The target was a thioesterase domain-containing protein from Nitrobacteraceae.

Target sequence: MTGLSEARADVPPGAQLLGREWLGFDGEVTSIRFEAKPSFTNRHGTIQGGFLAAMLDSATGLGALAALPATQTVITKTLATRFLKPARTGPITAKAKVLSQTGRDMIVEADLIDAENVTVATATAELRILDKR

Starting nanobody, numbered sequentially along the chain: EVQLVESGGGLVQPGRSLTLSCAASGIDVEFRIMGWYRQAPGKQRELVAAIRLQNTYYADSVKGRFTISRDNAKNSIYLQMNSLRPEDTALYYCAAEPLDSFGEYRYWGQGTQVTVSS

Structure prediction before any mutation:
């Protein structure tokens, strides 16, 4: 019971890597914090786009989950990203919003915003709604 | 250490009500999928009710009779069971899993017995 904490076992490894923290849901927009770690940088101190894409994938997924019944989950079919500005280490805030839901398909968008309130990346995700077993 | 501790079970007559409680420690109930399951003798464990963020689920057999709720300040969830029937007799478990879990539960309580009989 006292080795690796059971709280860590309760957190998905990807979310733990990204330092994901749920900030809230206001009925339309899901807000999430991530930590852009030094280990995510290239040799020039810029966060590699793959890590930003992982944050966007997580944010769009959680945005979908906030809008769905507890017995449903999603899988990502597509994630279309745009990298707008260089991102540096430190806190990154994601804002996700469901754009549409048609049958079992959802479209969710998310923005990543740095500590200086600059939008550094965006994504649109196409997600498939699944019933949990 | 994550612990889920159920309470409130007992023997009741048909048509009566019970409230089950589940106190959690080691996790925040607000940021988990929290659920009530039940298992009658000789049957498989079944999901009765669940809550994720602001959204709930109920099994068809309990809709309109049971209500799940969450109290973030007490880090607890509850199951209000009204109009109890003999077929509701079971061991009731509290469960917790991550928000984005796909059909998988990570932690279980010990269970609390509910017996509905004359």
């Amino acid at each position: 019971m006292t080795g690796l904490s059971e709280a860590r076992a309760d957190v998905p490894p990807g979310a733990q890597l990204l330092g994901r923290e749920w900030l809230g849901f206001d009925g339309e927009v899901t807000s999430i914090r991530f930590e852009a770690k030094p280990s995510f940088t290239n040799r020039h101190g810029t966060i590699q786009g793959g890590f930003l894409a992982a944050m966007l994938d997580s944010a769009t997924g959680l945005g979908a989950l906030a809008a769905l019944p507890a017995t449903q989950t999603v899988i990502t079919k597509t994630l279309a990203t745009r990298f707008l500005k260089p991102a540096r280490t430190g806190p990154i805030t994601a804002k996700a919003k469901v754009l549409s839901q048609t049958g079992r398909d959802m479209i969710v968008e998310a923005d990543l915003i740095d500590a200086e309130n600059v939008t550094v990346a965006t994504a649109t995700a196409e997600l498939r709604i699944l019933d949990k077993r | 250490e994550v612990q889920l501790v159920e309470s409130g079970g007992g023997l009741v007559q048909p048509g009566r009500s019970l409230t089950l409680s589940c106190a959690a420690s080691g996790i925040d109930v607000e940021f988990r999928i929290m659920g009530w399951y039940r298992q009658a003798p000789g049957k498989q464990r079944e999901l009765v009710a669940a809550i994720r963020l602001q959204n709930t689920y109920y099994a068809d057999s309990v809709k309109g009779r049971f209500t799940i709720s969450r109290d973030n300040a007490k880090n607890s969830i509850y199951l209000q069971m009204n109009s109890l029937r003999p077929e509701d007799t079971a061991l009731y478990y509290c469960a917790a899993e991550p928000l984005d879990s796909f059909g998988e539960y990570r932690y279980w309580g010990q269970g609390t017995q509910v017996t509905v009989s004359s």

Every structure and binding outcome here is a prediction from a modeled interface, not a measurement.

## Design 1: I27F, L53R, Y107F

With I27F in CDR1, L53R in CDR2 and Y107F in CDR3, the nanobody underperformed the starting template in silico. Its L53 had rested against target W22 and A66, Y107 had hydrogen-bonded to the backbone of target E6, and I27 had only grazed target D10. The variant could not be placed reliably. Arginine may have suited that nonpolar patch poorly, but no swap could be singled out.

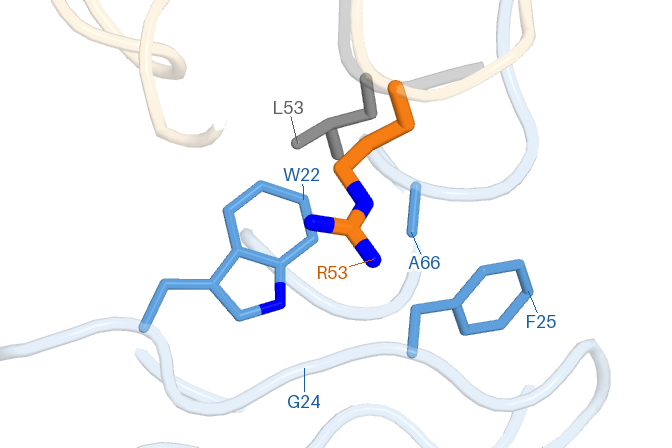
L53R near target W22, F25 and A66, with the old side chain gray, the new one orange and target residues blue. The close-ups each come from a single predicted structure, whose polar contacts are dashed; the text goes by what most predictions agree on, which may be fewer bonds.

## Design 2: R52V, N55M, G103H

Combining R52V and N55M in CDR2 with G103H in CDR3 gave a design that underperformed badly in silico. In the template, R52 had hydrogen-bonded to the target backbone at L65, L68, P69 and Q72, and N55 at A66 and L68, while G103 had just brushed target K132. Valine and methionine side chains cannot donate such bonds, though without a dependable pose the cause stayed uncertain.

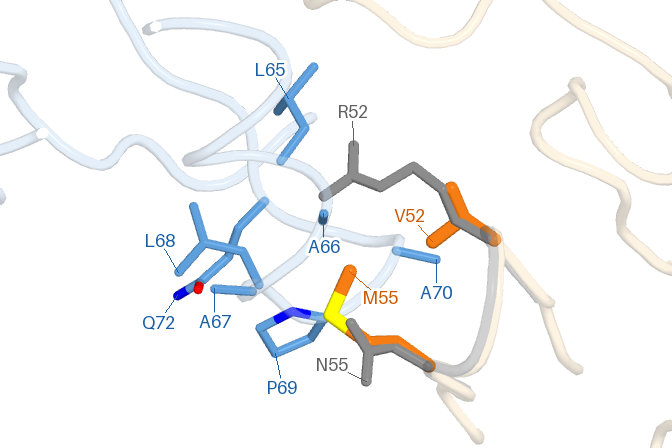
R52V and N55M laid onto the template's pose, beside target L65 through A70 and Q72.

## Design 3: R32M, E97T

The swaps R32M in CDR1 and E97T in CDR3 left the design about level in silico, and neither was kept. The binder lost its salt bridges from R32 to target D10 and from E97 to target K132, although M32 still leaned on D10. Those charge pairs seemed dispensable, at least in this combination.

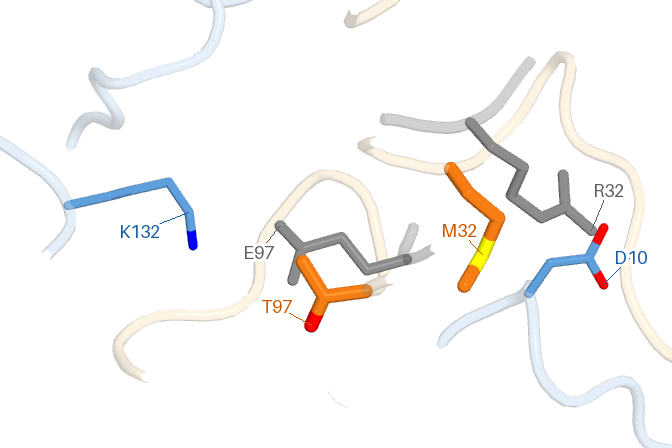
R32M and E97T with target D10 and K132.

## Design 4: S101P

S101P, alone in CDR3, underperformed the template in silico by a wide margin. The serine had made only glancing contact with target T73 and K132, so lost contacts hardly explained the result. Proline restricts the backbone and removes its amide hydrogen, which may have distorted the loop. No trustworthy pose emerged.

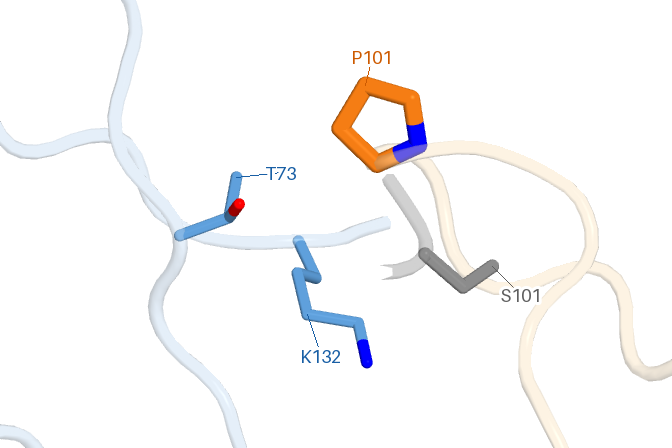
S101P overlaid on the template's pose, near target T73 and K132.

## Design 5: R52V

Tried by itself, the CDR2 swap R52V underperformed in silico. Arginine's long side chain had lain against target L65 and A70 while donating hydrogen bonds to the nearby backbone. Valine has neither the reach nor the donors, a likely reason for the loss, although its own placement was unresolved.

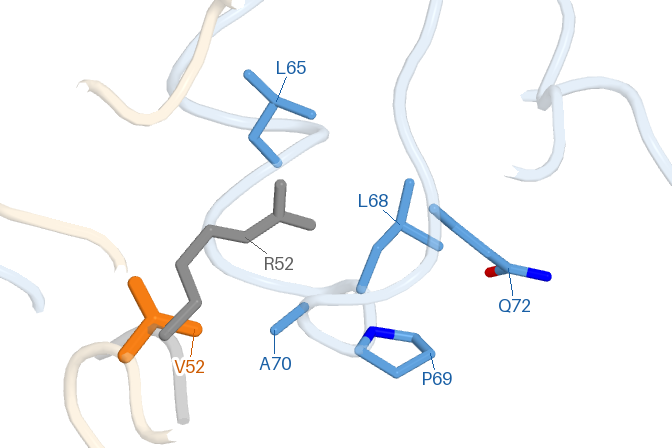
R52V among target L65, L68, P69, A70 and Q72.

## Design 6: L99I, F102I

A design carrying L99I and F102I in CDR3 outperformed the template in silico and replaced it. Binder position 99 moved its packing from target L62 to L65, while I102 kept phenylalanine's contact with target T73 and added K132. The backbone of binder D100 also gained a hydrogen bond to T73, although binder R106 came near the like-charged K132. The branched side chains may together have seated the loop better.

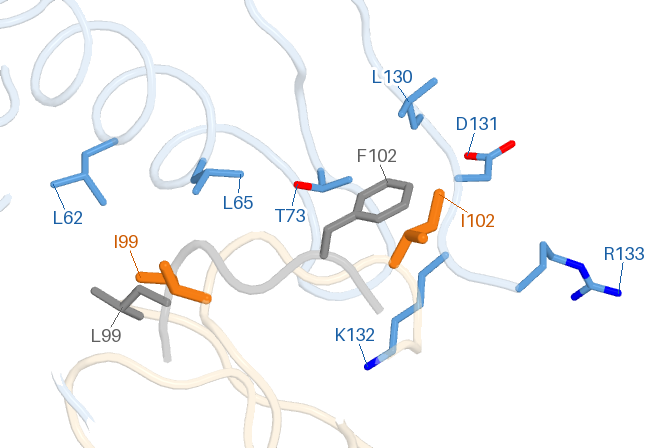
L99I and F102I with target L62, L65, T73 and K132.

## Design 7: Q54M

Q54M in CDR2 roughly matched the new template in silico and was not carried forward. Either side chain lay against target F25, suggesting that this contact did not need an amide. Elsewhere, binder V2 picked up contact with target E6, and binder D28 lost its salt bridge to target R8.

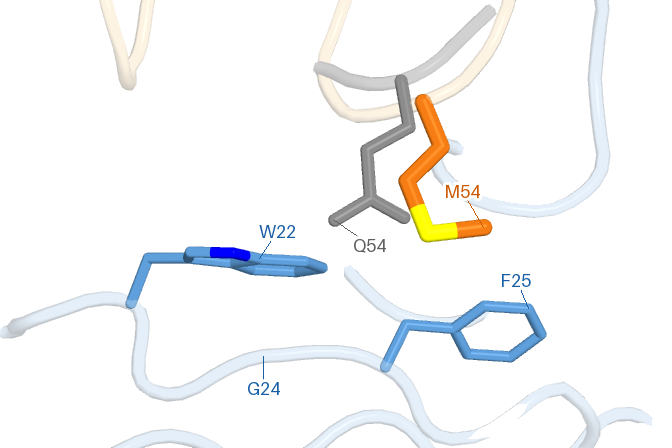
Q54M beside target W22, G24 and F25.

## Design 8: R32Q

With R32Q in CDR1, the design underperformed in silico. Glutamine still touched and hydrogen-bonded to target D10, but lacked arginine's salt bridge and its bond to the D10 backbone. Since methionine had been tolerated alongside E97T, lost charge alone was an incomplete explanation.

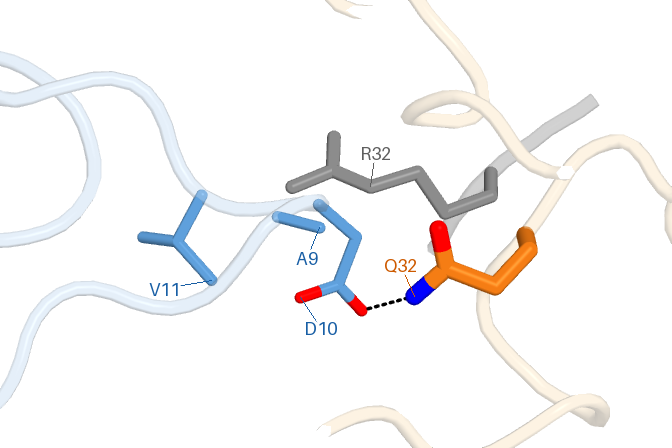
R32Q next to target A9, D10 and V11.

## Design 9: N55H, Y57P

Together, the CDR2 swaps N55H and Y57P greatly underperformed in silico. The template's N55 had bonded to the target backbone at A66 and L68, and its Y57 had rested on target T71. The variant had no convincing pose. Proline may have cost both that ring contact and the local backbone shape, but histidine's effect could not be separated.

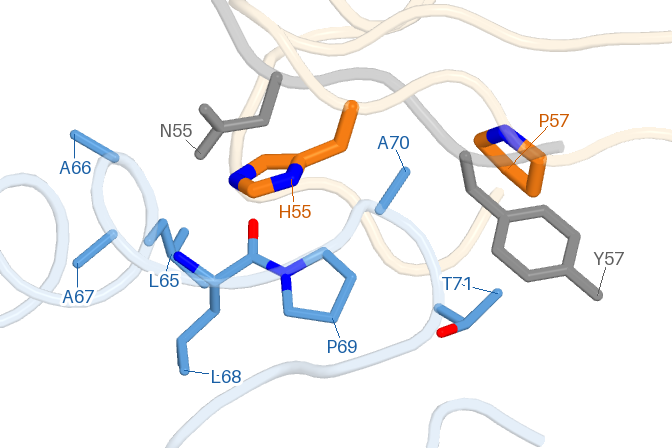
N55H and Y57P along target L65 through T71.

## Design 10: D28T

D28T in CDR1 made little difference in silico, so the template stood. Aspartate had formed a salt bridge with target R8 and, through its backbone, a hydrogen bond to target D10. Threonine held no lasting contact, which suggested that those interactions added little overall. Binder I33 also gained contact with target K132.

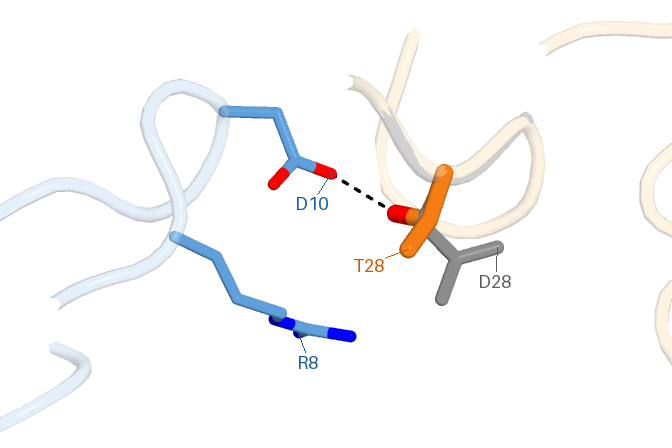
D28T with target R8 and D10.

## Design 11: N55V

The CDR2 swap N55V outperformed in silico and joined the template. Valine gave up asparagine's hydrogen bonds to the target backbone and nestled against target A67, L68 and P69, where a helix runs into a loop.

The pose shifted too. Binder I33 met target A70, binder L53 reached target F25, and binder D100 traded its backbone bond to target T73 for a salt bridge with R20. The nanobody's D28 lost target R8, and its R106 moved away from target K132. The gain may have reflected this wider rearrangement as much as valine's compact fit.

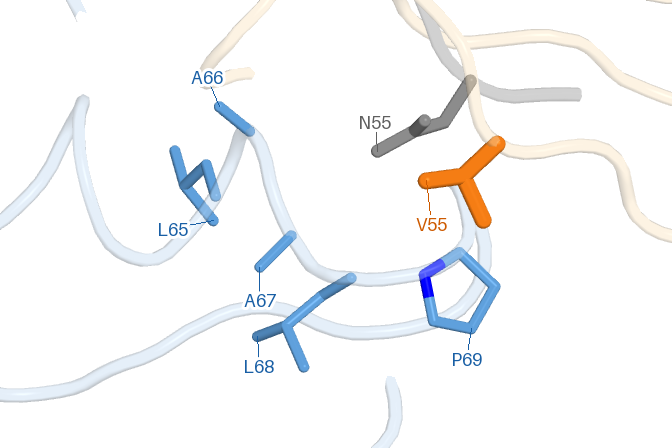
N55V against target L65 through P69.

## Design 12: L53A

Trimming CDR2 with L53A produced a design that outperformed in silico and became the template. Alanine retained leucine's contacts with target F25 and A66 but no longer reached W22. The contacts alone did not explain the gain, though a smaller side chain may have eased crowding.

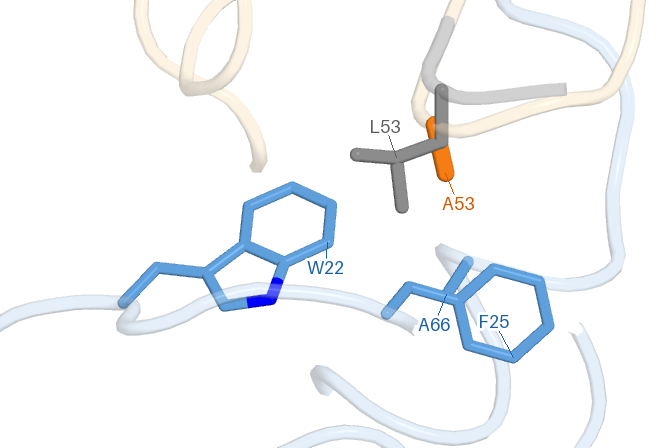
L53A facing target W22, F25 and A66.

## Design 13: R32E

The charge reversal R32E in CDR1 underperformed the template in silico. Glutamate formed a salt bridge with target R8 in place of arginine's with D10, and binder Y105 gained a bond to the backbone of target A9. These apparently did not make up for leaving D10.

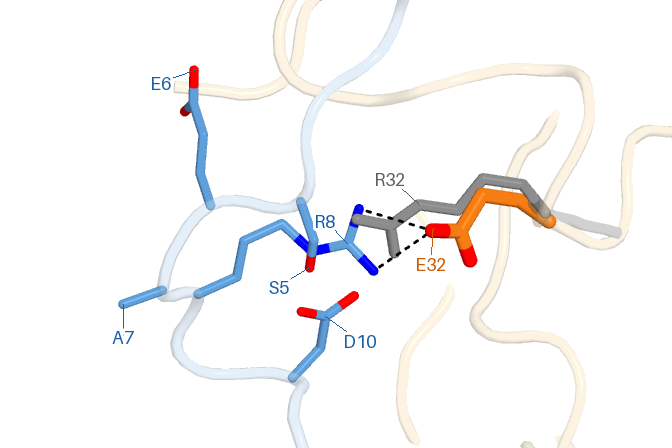
R32E near target E6, R8 and D10.

## Design 14: D28Q, R32Y, Q54T

With D28Q and R32Y in CDR1 and Q54T in CDR2, the nanobody outperformed in silico, and all three swaps were kept. Where its D28 had lacked a stable partner, Q28 hydrogen-bonded to the backbone of target L4. Binder Y32 replaced the salt bridge with packing against target E6 and D10, plus hydrogen bonds to D10 and the A7 backbone. Binder T54 preserved the contact with target F25.

Elsewhere, binder Y105 exchanged packing on target A9 and D10 for a hydrogen bond to D10, and binder D100 drew near the like-charged target E6. Tyrosine's ring and hydroxyl at position 32 plausibly helped, but that swap was never tested alone.

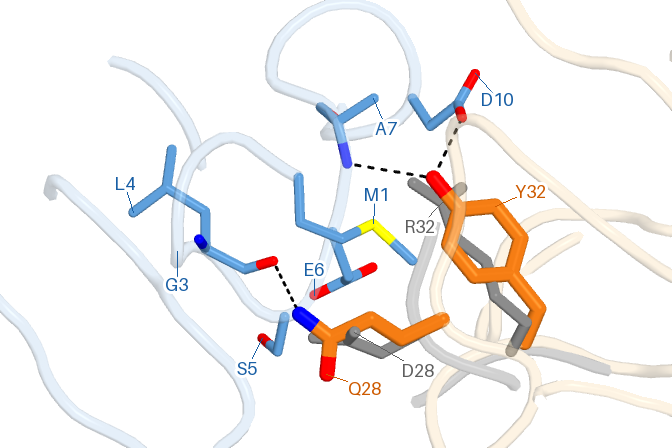
R32Y and D28Q with target L4, E6, A7 and D10.

## Design 15: D100T, G103P, Y105V

The CDR3 combination D100T, G103P and Y105V underperformed heavily in silico. Binder D100 had paired with target R20 and sat against P12 and L62, binder Y105 had bonded to target D10, and binder G103 had skimmed target K132. Lost polar contacts or a stiffened loop could have been responsible, but no reliable pose was available to tell.

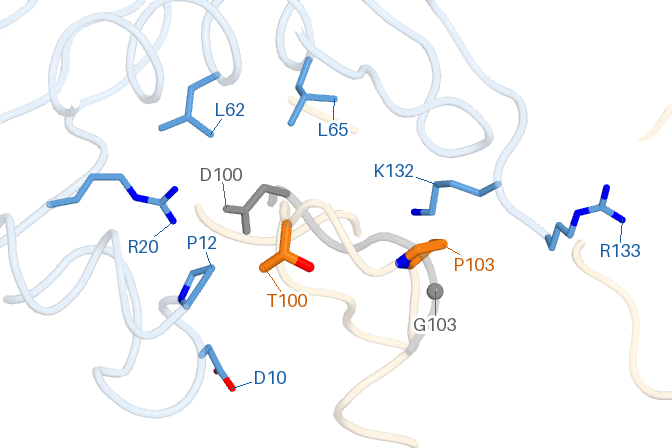
D100T and G103P laid onto the template's pose, near target P12, R20, L62 and K132.

## What the predictions favored

Design 14 was the best overall and far outperformed the start in silico, carrying D28Q, R32Y, L53A, Q54T, N55V, L99I and F102I.

Its sequence: EVQLVESGGGLVQPGRSLTLSCAASGIQVEFYIMGWYRQAPGKQRELVAAIRATVTYYADSVKGRFTISRDNAKNSIYLQMNSLRPEDTALYYCAAEPIDSIGEYRYWGQGTQVTVSS

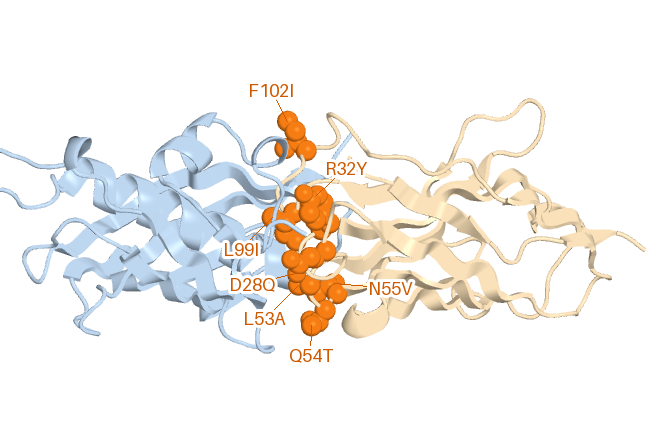
The whole final complex, with the target pale blue, the binder pale orange and side chains that differ from the start as orange spheres.

In the binder's CDR2, the predictions favored arginine at 52 to bond with the target backbone between L65 and Q72, a small residue at 53, and compact, nonpolar valine at 55. Position 54 seemed tolerant. In CDR1, they favored a side chain at 32 that engaged target D10, with tyrosine in the best combination. Binder F31 and Y57 supplied aromatic packing against target W22 and T71, respectively.

In CDR3, the favored design paired isoleucines at 99 and 102, kept an acidic D100 opposite target R20, and presented Y105 and Y107 to target D10. The predictions argued against valine at binder position 52, glutamine or glutamate at 32, and proline at 101. Prolines at 57 and 103 also looked risky, though they were only tried alongside other swaps.